# Shaping a helical minibinder against a Liebevirus RNA binding protein

A phenylalanine on a β-strand marks the site studied here on the target, an RNA binding protein from Liebevirus. Around it lie proline-containing loops, arginines and a pair of aspartates. The binder has 94 residues and presents two helices to this surface. All structures and effects on binding are computational predictions that only experiment could confirm.

Target sequence: MTPAEALADAATTGSTATVIWSPDAPFPVAPRTGTIESLPGVPGGYLVRDLTRGTTFAFDAYDIADVIFE

Starting binder: SSFEELLRLYRQLQEGKITEAKLRAEIEAEQERRVAARKAAGASEEELEENAKENRAELMGLINVMERSVRRTRAKIAEVKKGGGSSKKKKKQQ

Predicted starting complex, target first:
């Protein structure tokens, strides 16, 4: 399953996942864990939201290396 | 949430309904609110510095996703893909 397919699946099911960033990503951010949602009006854009910690990070599917469920 | 409101404002920028100055002002206001909230919660100076770094990275991520979306829009040049979004399978020299 490609990272983009995994993101779309996670957004549909509301699953918790860990997002591993591509080494080419233009931001130095540690991996984020949380629920995945599609960004409204931004094709290919997603966010990872940890509602228990209140953190949110928006990203493009192009900038991730992997999505790990659980 | 304030994050989702910033995304909505960015879409309005893409539609020409607001200016870059307005969006930038809203982003700066959100940063100020986050700093104030952390100070009120008793964050140390070290924690404030680390949180500011994380906040900047979060906003850079938001800007990055929006800029990439704009580059994908047909209204601009699709240089990064070299036709990847529109004519990848077209004959090269054709």
């Amino acid at each position: 399953m490609t990272p983009a397919e995994a993101l779309a699946d996670a957004a549909t099911t509301g699953s918790t996942a860990t997002v591993i960033w591509s080494p080419d990503a233009p931001f130095p951010v540690a991996p984020r864990t949380g629920t995945i949602e599609s960004l409204p009006g931004v094709p290919g854009g997603y966010l990872v939201r940890d509602l228990t910690r209140g953190t949110t990070f928006a990203f493009d599917a192009y900038d991730i290396a992997d999505v790990i469920f659980e | 949430s304030s994050f989702e409101e910033l995304l909505r404002l960015y879409r309005q920028l893409q539609e020409g309904k607001i200016t870059e100055a307005k969006l930038r002002a809203e982003i700066e206001a959100e940063q100020e609110r986050r700093v104030a909230a952390r100070k009120a919660a008793g964050a140390s100076e070290e924690e404030l510095e680390e949180n500011a770094k994380e906040n900047r990275a979060e906003l850079m991520g938001l800007i990055n996703v929006m800029e990439r979306s704009v580059r994908r829009t047909r209204a601009k040049i699709a240089e990064v893909k070299k036709g990847g979004g529109s004519s990848k399978k077209k004959k090269k020299q054709q």

Each candidate carries mutations in the binder and is compared with the reference, the best design so far.

## The second helix and the target's strands

The first candidate, p.Gln12Ile + p.Glu30Asp, is predicted to be tolerated, with no clear change. Neither original residue, both on the first helix, touches the target steadily, and the mutant cannot be placed reliably. The starting design remains the reference.

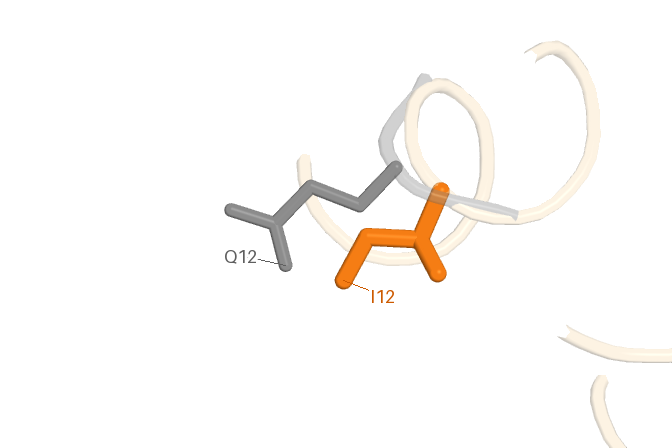
The site of p.Gln12Ile, with the old side chain gray and the new orange; target residues, blue in other close-ups, are too distant to appear. Throughout, dashed lines are the polar contacts of just the one model drawn; the text counts only contacts that most of the models share.

The combination p.Lys22Arg + p.Ala57Met + p.Met60Lys + p.Lys90Arg is predicted to be advantageous and becomes the reference. On the second helix, Ala57 only grazes target Val29 and Phe57, whereas the longer methionine rests against target Phe27 and Val29. Binder position 60 trades a glancing contact with target Pro26 for packing against Phe27. Positions 22 and 90 make no lasting contact, so better coverage of this hydrophobic loop is the likeliest explanation, although no mutation is isolated.

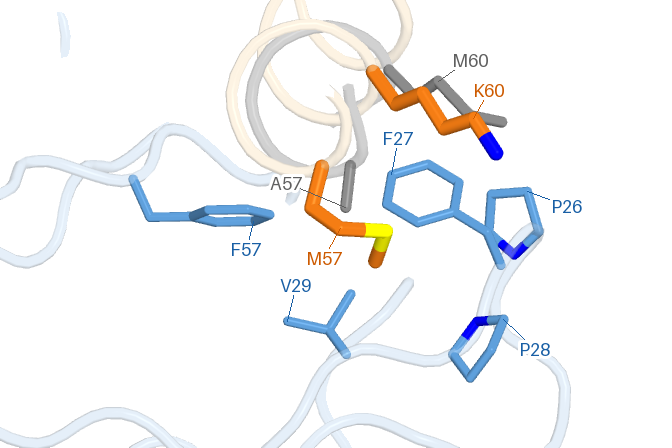
Mutations p.Ala57Met and p.Met60Lys beside target Pro26, Phe27, Val29 and Phe57.

A damaging effect is predicted for p.Lys60Val + p.Arg72Val. In the reference, binder Lys60 lies against target Phe27, while binder Arg72 forms a salt bridge with target Asp60 and a hydrogen bond to the Pro43 backbone. The mutant has no dependable model, but valine is short and uncharged and probably replaces these side chains poorly.

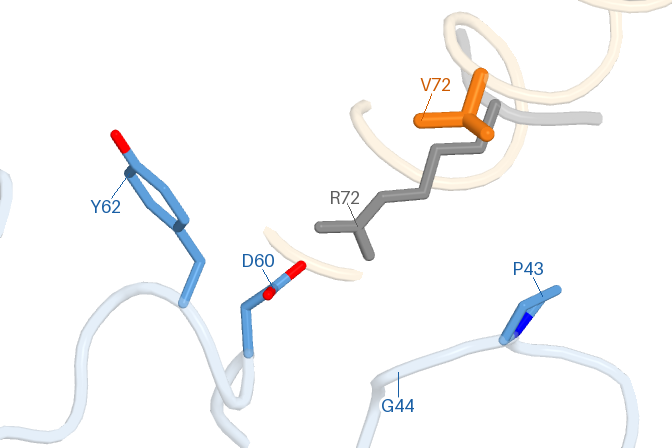
Mutation p.Arg72Val with target Pro43, Gly44, Asp60 and Tyr62.

The pair p.Glu54Asp + p.Val65Asn is predicted to be severely damaging. Binder Glu54 ordinarily pairs with target Arg32 and Arg53, and binder Val65 sits on target Ala58 and Phe59. Aspartate may fall short of the arginines, and asparagine lacks valine's compact, β-branched shape. With the mutant's placement uncertain, both explanations are inferences.

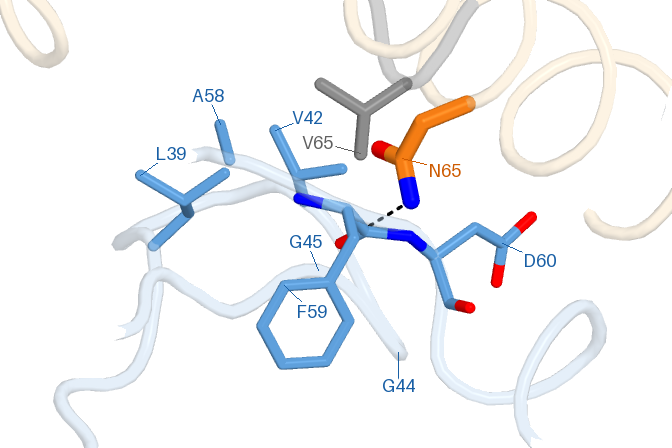
Mutation p.Val65Asn among target Leu39, Val42, Ala58, Phe59 and Asp60.

## The hydrophobic loops and the strands between them

For p.Leu7Phe + p.Glu54Gln the prediction is advantageous, and both are carried forward. On the first helix, Leu7 meets only target Leu39, while phenylalanine also reaches Pro40 and Val42. Binder Gln54 replaces the salt bridges with a hydrogen bond to target Arg32. Elsewhere, binder Glu4 gains a salt bridge to target Arg49, and binder Met66 takes over from Tyr10 against target Val42. Broader contact with this loop may contribute to the gain.

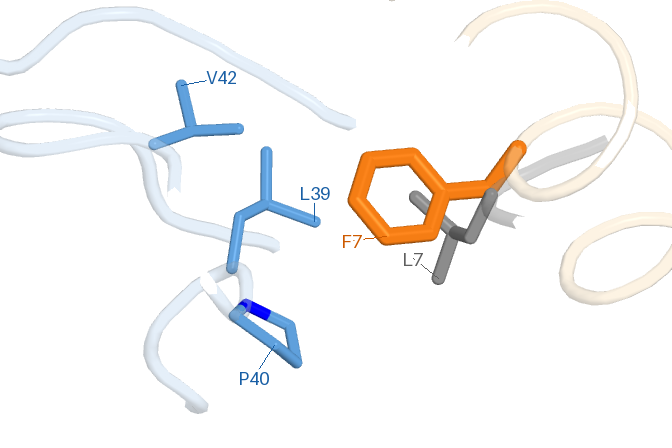
Mutation p.Leu7Phe beside target Leu39, Pro40 and Val42.

Combining p.Glu58Asp + p.Gly61Ala is predicted to be strongly damaging. Binder Glu58 lies along target Thr55 and Phe57, and binder Gly61 skims target Phe27, Phe57 and Ala58. No trustworthy arrangement emerges for the mutant. Shortening the glutamate could remove packing on the strand, but this candidate cannot separate that from the added methyl group.

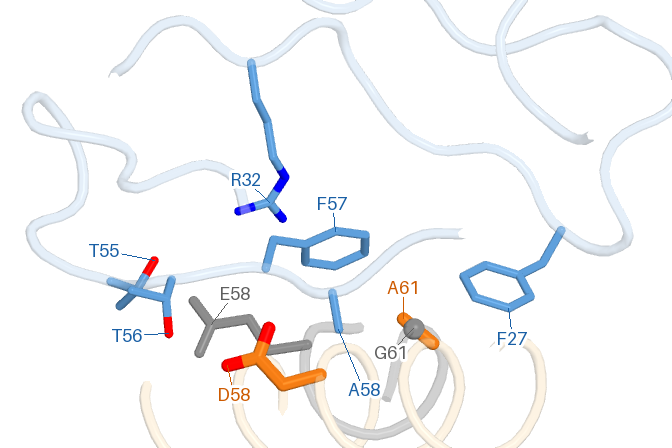
Mutations p.Glu58Asp and p.Gly61Ala with target Phe27, Thr55, Phe57 and Ala58.

The candidate p.Phe3Tyr + p.Arg11Leu is predicted to be damaging. Binder Phe3 nestles among target Leu39, Leu47, Thr56 and Ala58, but tyrosine only brushes Thr56, perhaps because its hydroxyl suits this largely nonpolar patch poorly. Leucine loses the hydrogen bond from binder Arg11 to the target's Pro40 backbone. The salt bridge to target Arg49 also disappears.

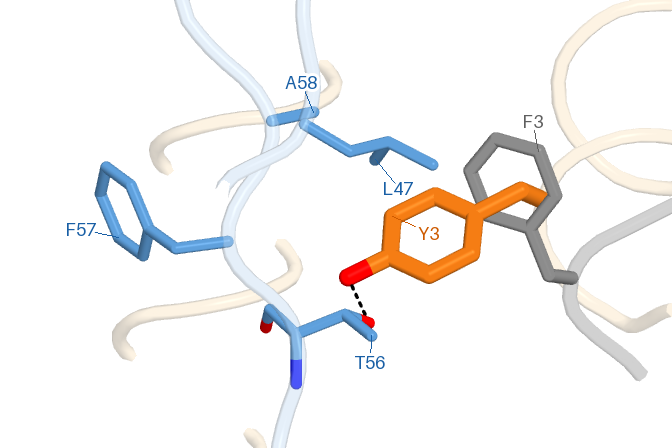
Mutation p.Phe3Tyr near target Leu47, Thr56 and Ala58, with the old binder overlaid on the new pose.

Prediction marks p.Met57Tyr + p.Lys60Leu as severely damaging. Both original binder residues lean on target Phe27, and the methionine also meets Val29. Flexible, unbranched chains may fit around this loop better than a ring and a branched chain, although the mutant complex is too uncertain to show it.

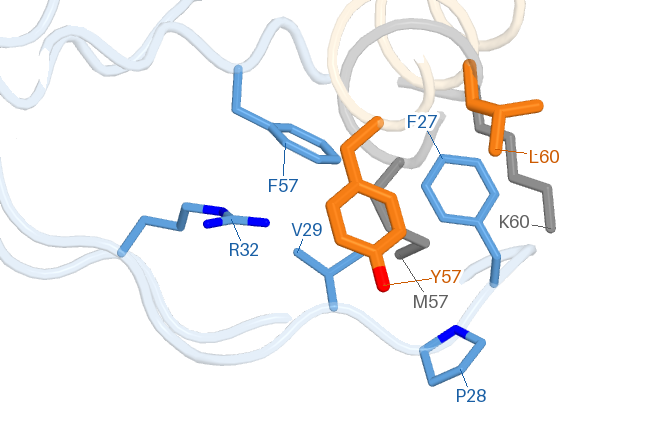
Mutations p.Met57Tyr and p.Lys60Leu near target Phe27, Val29 and Phe57.

With p.Phe3Ser + p.Arg11Lys, the predicted effect is damaging. Neither new residue holds a contact. Serine is presumably too small to cover the patch around target Leu47, and lysine keeps arginine's charge without reproducing its bond to target Pro40. Binder Glu58 also comes off target Phe57, so the disturbance reaches the second helix.

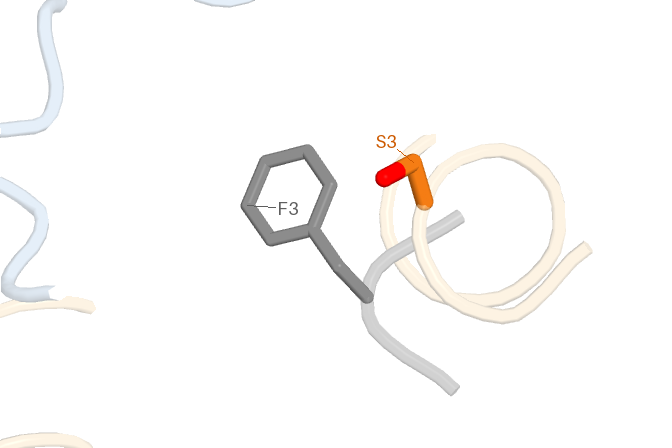
Mutation p.Phe3Ser, with the old binder overlaid on the new pose and no target residue near enough to draw.

## Charged side chains around the interface

Replacing two arginines, p.Arg11Ile + p.Arg72His, is predicted to be damaging. The backbone hydrogen bonds to target Pro40 and Pro43 vanish, as does the salt bridge from binder position 72 to target Asp60. Isoleucine's side chain cannot donate a hydrogen bond, and histidine is shorter than arginine and mostly neutral, so either could contribute.

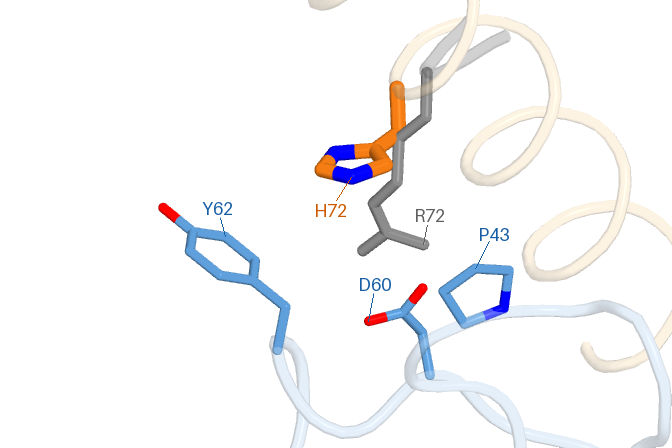
Mutation p.Arg72His with target Pro43, Asp60 and Tyr62.

The charge-preserving pair p.Glu58Asp + p.Lys60Arg is also predicted to be damaging. Binder Arg60 still rests on target Phe27, but binder Asp58 only grazes target Arg32, Thr56 and Phe57, where glutamate lay against Thr55 and Phe57. Binder Phe3 and Phe7 also leave target Leu39. Both candidates containing this aspartate fare poorly, suggesting that glutamate's extra methylene matters.

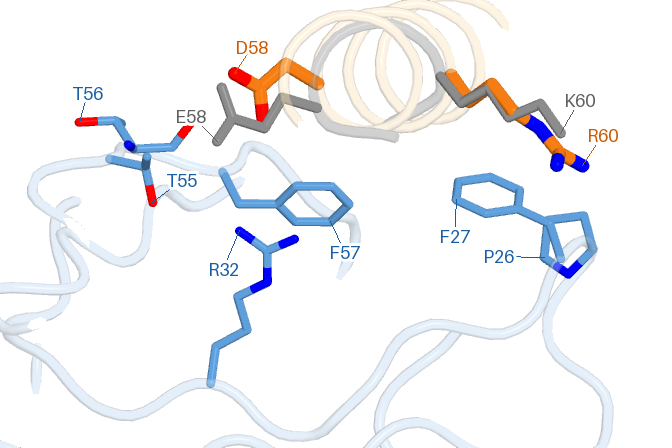
Mutations p.Glu58Asp and p.Lys60Arg with target Phe27, Arg32, Thr55 and Phe57.

A damaging outcome is computed for p.Phe3Leu + p.Glu58Arg. Leucine retains only a faint touch on target Leu47, so hydrophobicity alone seems insufficient to replace the ring. Arginine scarcely meets target Thr56 and Phe57, and its positive charge may be unwelcome near target Arg32.

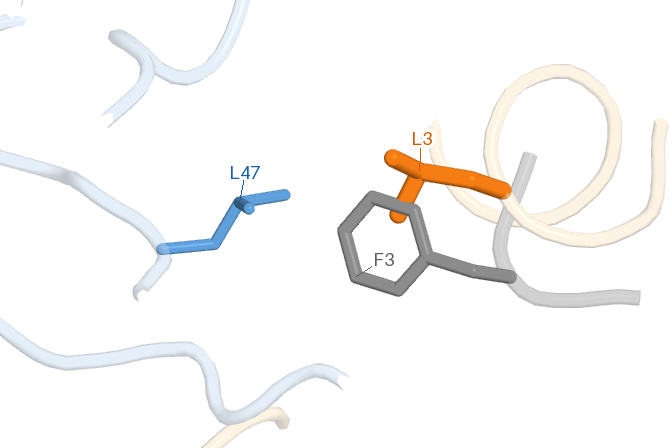
Mutation p.Phe3Leu beside target Leu47, with the old binder overlaid on the new pose.

The pair p.Glu4Lys + p.Glu58Tyr is predicted to be strongly damaging. Lysine reverses the charge that pairs with target Arg49, and tyrosine puts a bulky ring where glutamate fits against target Thr55 and Phe57. Repulsion and crowding are plausible, but the mutant's contacts cannot be assigned with confidence.

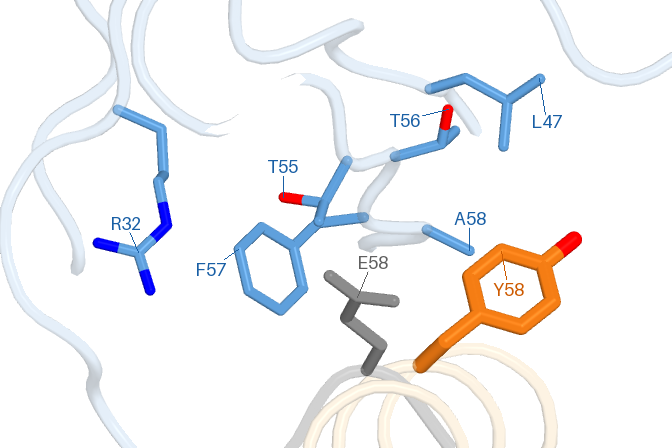
Mutation p.Glu58Tyr among target Arg32, Thr55, Thr56 and Phe57.

## The strand backbone and its surroundings

The candidate p.Phe7Asp + p.Val65Thr is predicted to be advantageous and becomes the reference. Binder Val65 contacts target Leu39, Phe59 and Asp60; threonine keeps the Phe59 contact and adds hydrogen bonds to the backbone of Ala58 and Phe59. Unlike asparagine, it offers a polar group while preserving valine's shape. Binder Asp7 gives up the ring's packing and merely skirts target Pro40 and Gly41. Binder Phe3 loses target Leu39, Leu47 and Thr56, while binder Leu6 and Tyr10 settle on the target's Leu39–Pro43 loop. The new hydrogen bonds may outweigh the losses, though neither mutation is tested alone.

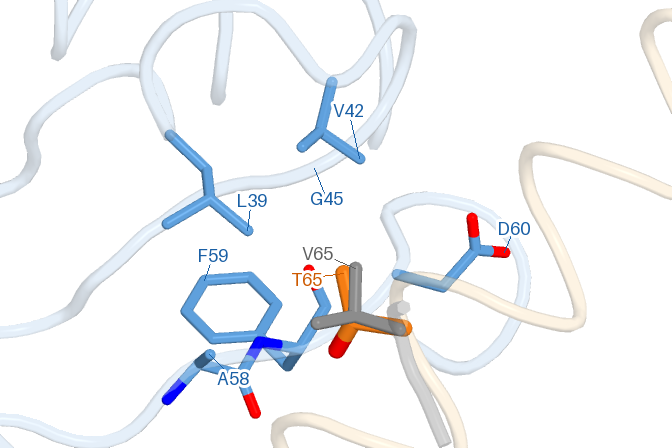
Mutation p.Val65Thr with target Leu39, Ala58, Phe59 and Asp60.

Next, p.Gln12Ile + p.Gly61Ala is predicted to be advantageous, and both are retained. The binder shifts on the target. Position 12, previously without steady contact, now lies against target Gly41 and Pro43, and binder Ala61 packs against target Phe27 and Phe57, which glycine hardly reached. Binder Glu15 and Thr19 replace Leu6 and Tyr10 on the target loop. Both mutations appear earlier in candidates that bring no gain, so their value probably depends on the surrounding sequence and pose.

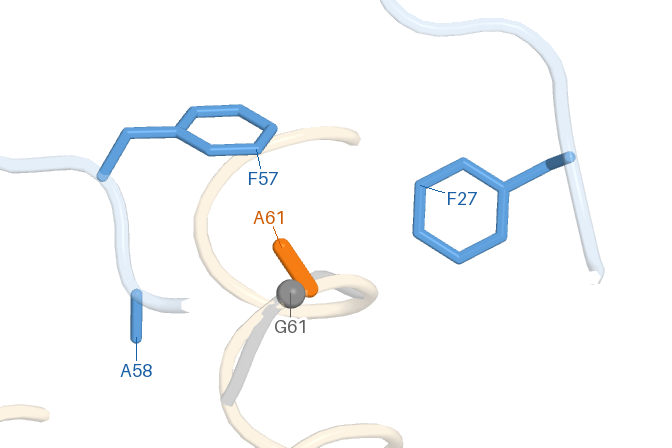
Mutation p.Gly61Ala beside target Phe27, Phe57 and Ala58.

The combination p.Ile12Gly + p.Glu15Ile is predicted to be neutral, leaving the reference unchanged. Glycine keeps only a trace of contact with target Gly41, while binder Ile15 covers target Pro40 and Gly41 as glutamate did. Either the packing at position 12 is dispensable or the new isoleucine compensates for it.

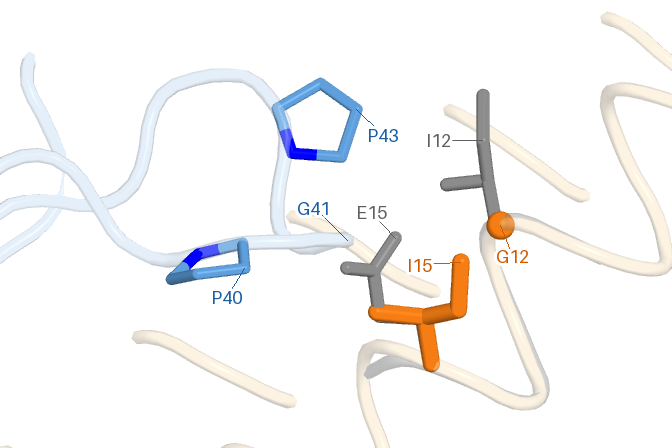
Mutations p.Ile12Gly and p.Glu15Ile with target Pro40, Gly41 and Pro43.

An advantageous effect is predicted for p.Glu30Asp + p.Leu62Ile, which is adopted. Before and after, binder position 30 on the first helix only brushes target Gly54, and position 62 on the second only brushes target Ala58. The contacts do not explain the gain.

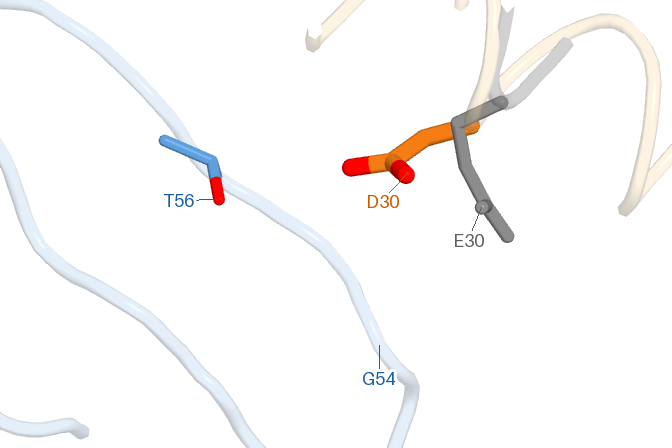
Mutation p.Glu30Asp near target Gly54 and Thr56.

## What the target asks of a binder

This last candidate is the best overall, predicted to be far better than the starting design and modelled with a confident interface.

Final binder: SSFEELDRLYRILQEGKITEARLRAEIEADQERRVAARKAAGASEEELEENAKQNRMELKAIINTMERSVRRTRAKIAEVKKGGGSSKKRKKQQ

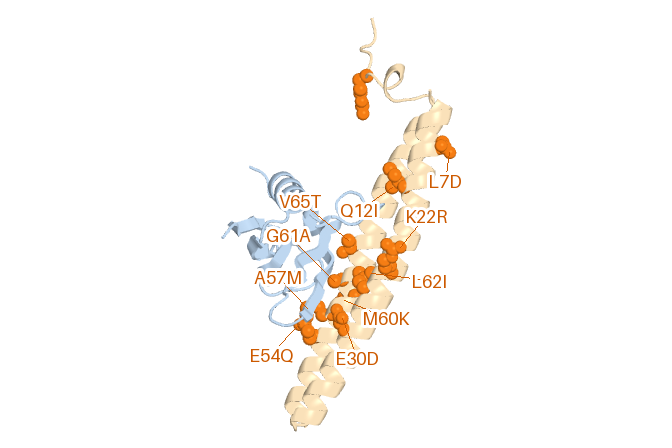
The final complex, with the target pale blue, the binder pale orange and side chains that differ from the start as orange spheres.

The predictions favor a second helix that covers target Phe27 and Phe57 with flexible Met57 and Lys60, a full-length Glu58 and, in the final pose, a small Ala61. They favor a β-branched Thr65 that bonds to the target's strand backbone. Polar binder residues flank this core: Gln54 meets target Arg32, while Asn64, Arg68 and Arg72 engage the target's Asp60 and Asp63.

On the first helix, the predictions favor covering the target's Leu39–Pro43 loop, although the residues responsible vary with the pose. In the final binder these are Ile12, Glu15, Thr19 and Leu23, with Glu26 supplying a negative charge for target Arg49.

The predictions disfavor shorter residues at binder position 72, aspartate, arginine or tyrosine at 58, tyrosine at 57, valine or leucine at 60, and asparagine at 65. In the earlier pose they also disfavor replacing binder Phe3 or Arg11. Each of these cautions rests on paired mutations, so the blame attached to any single residue remains an inference.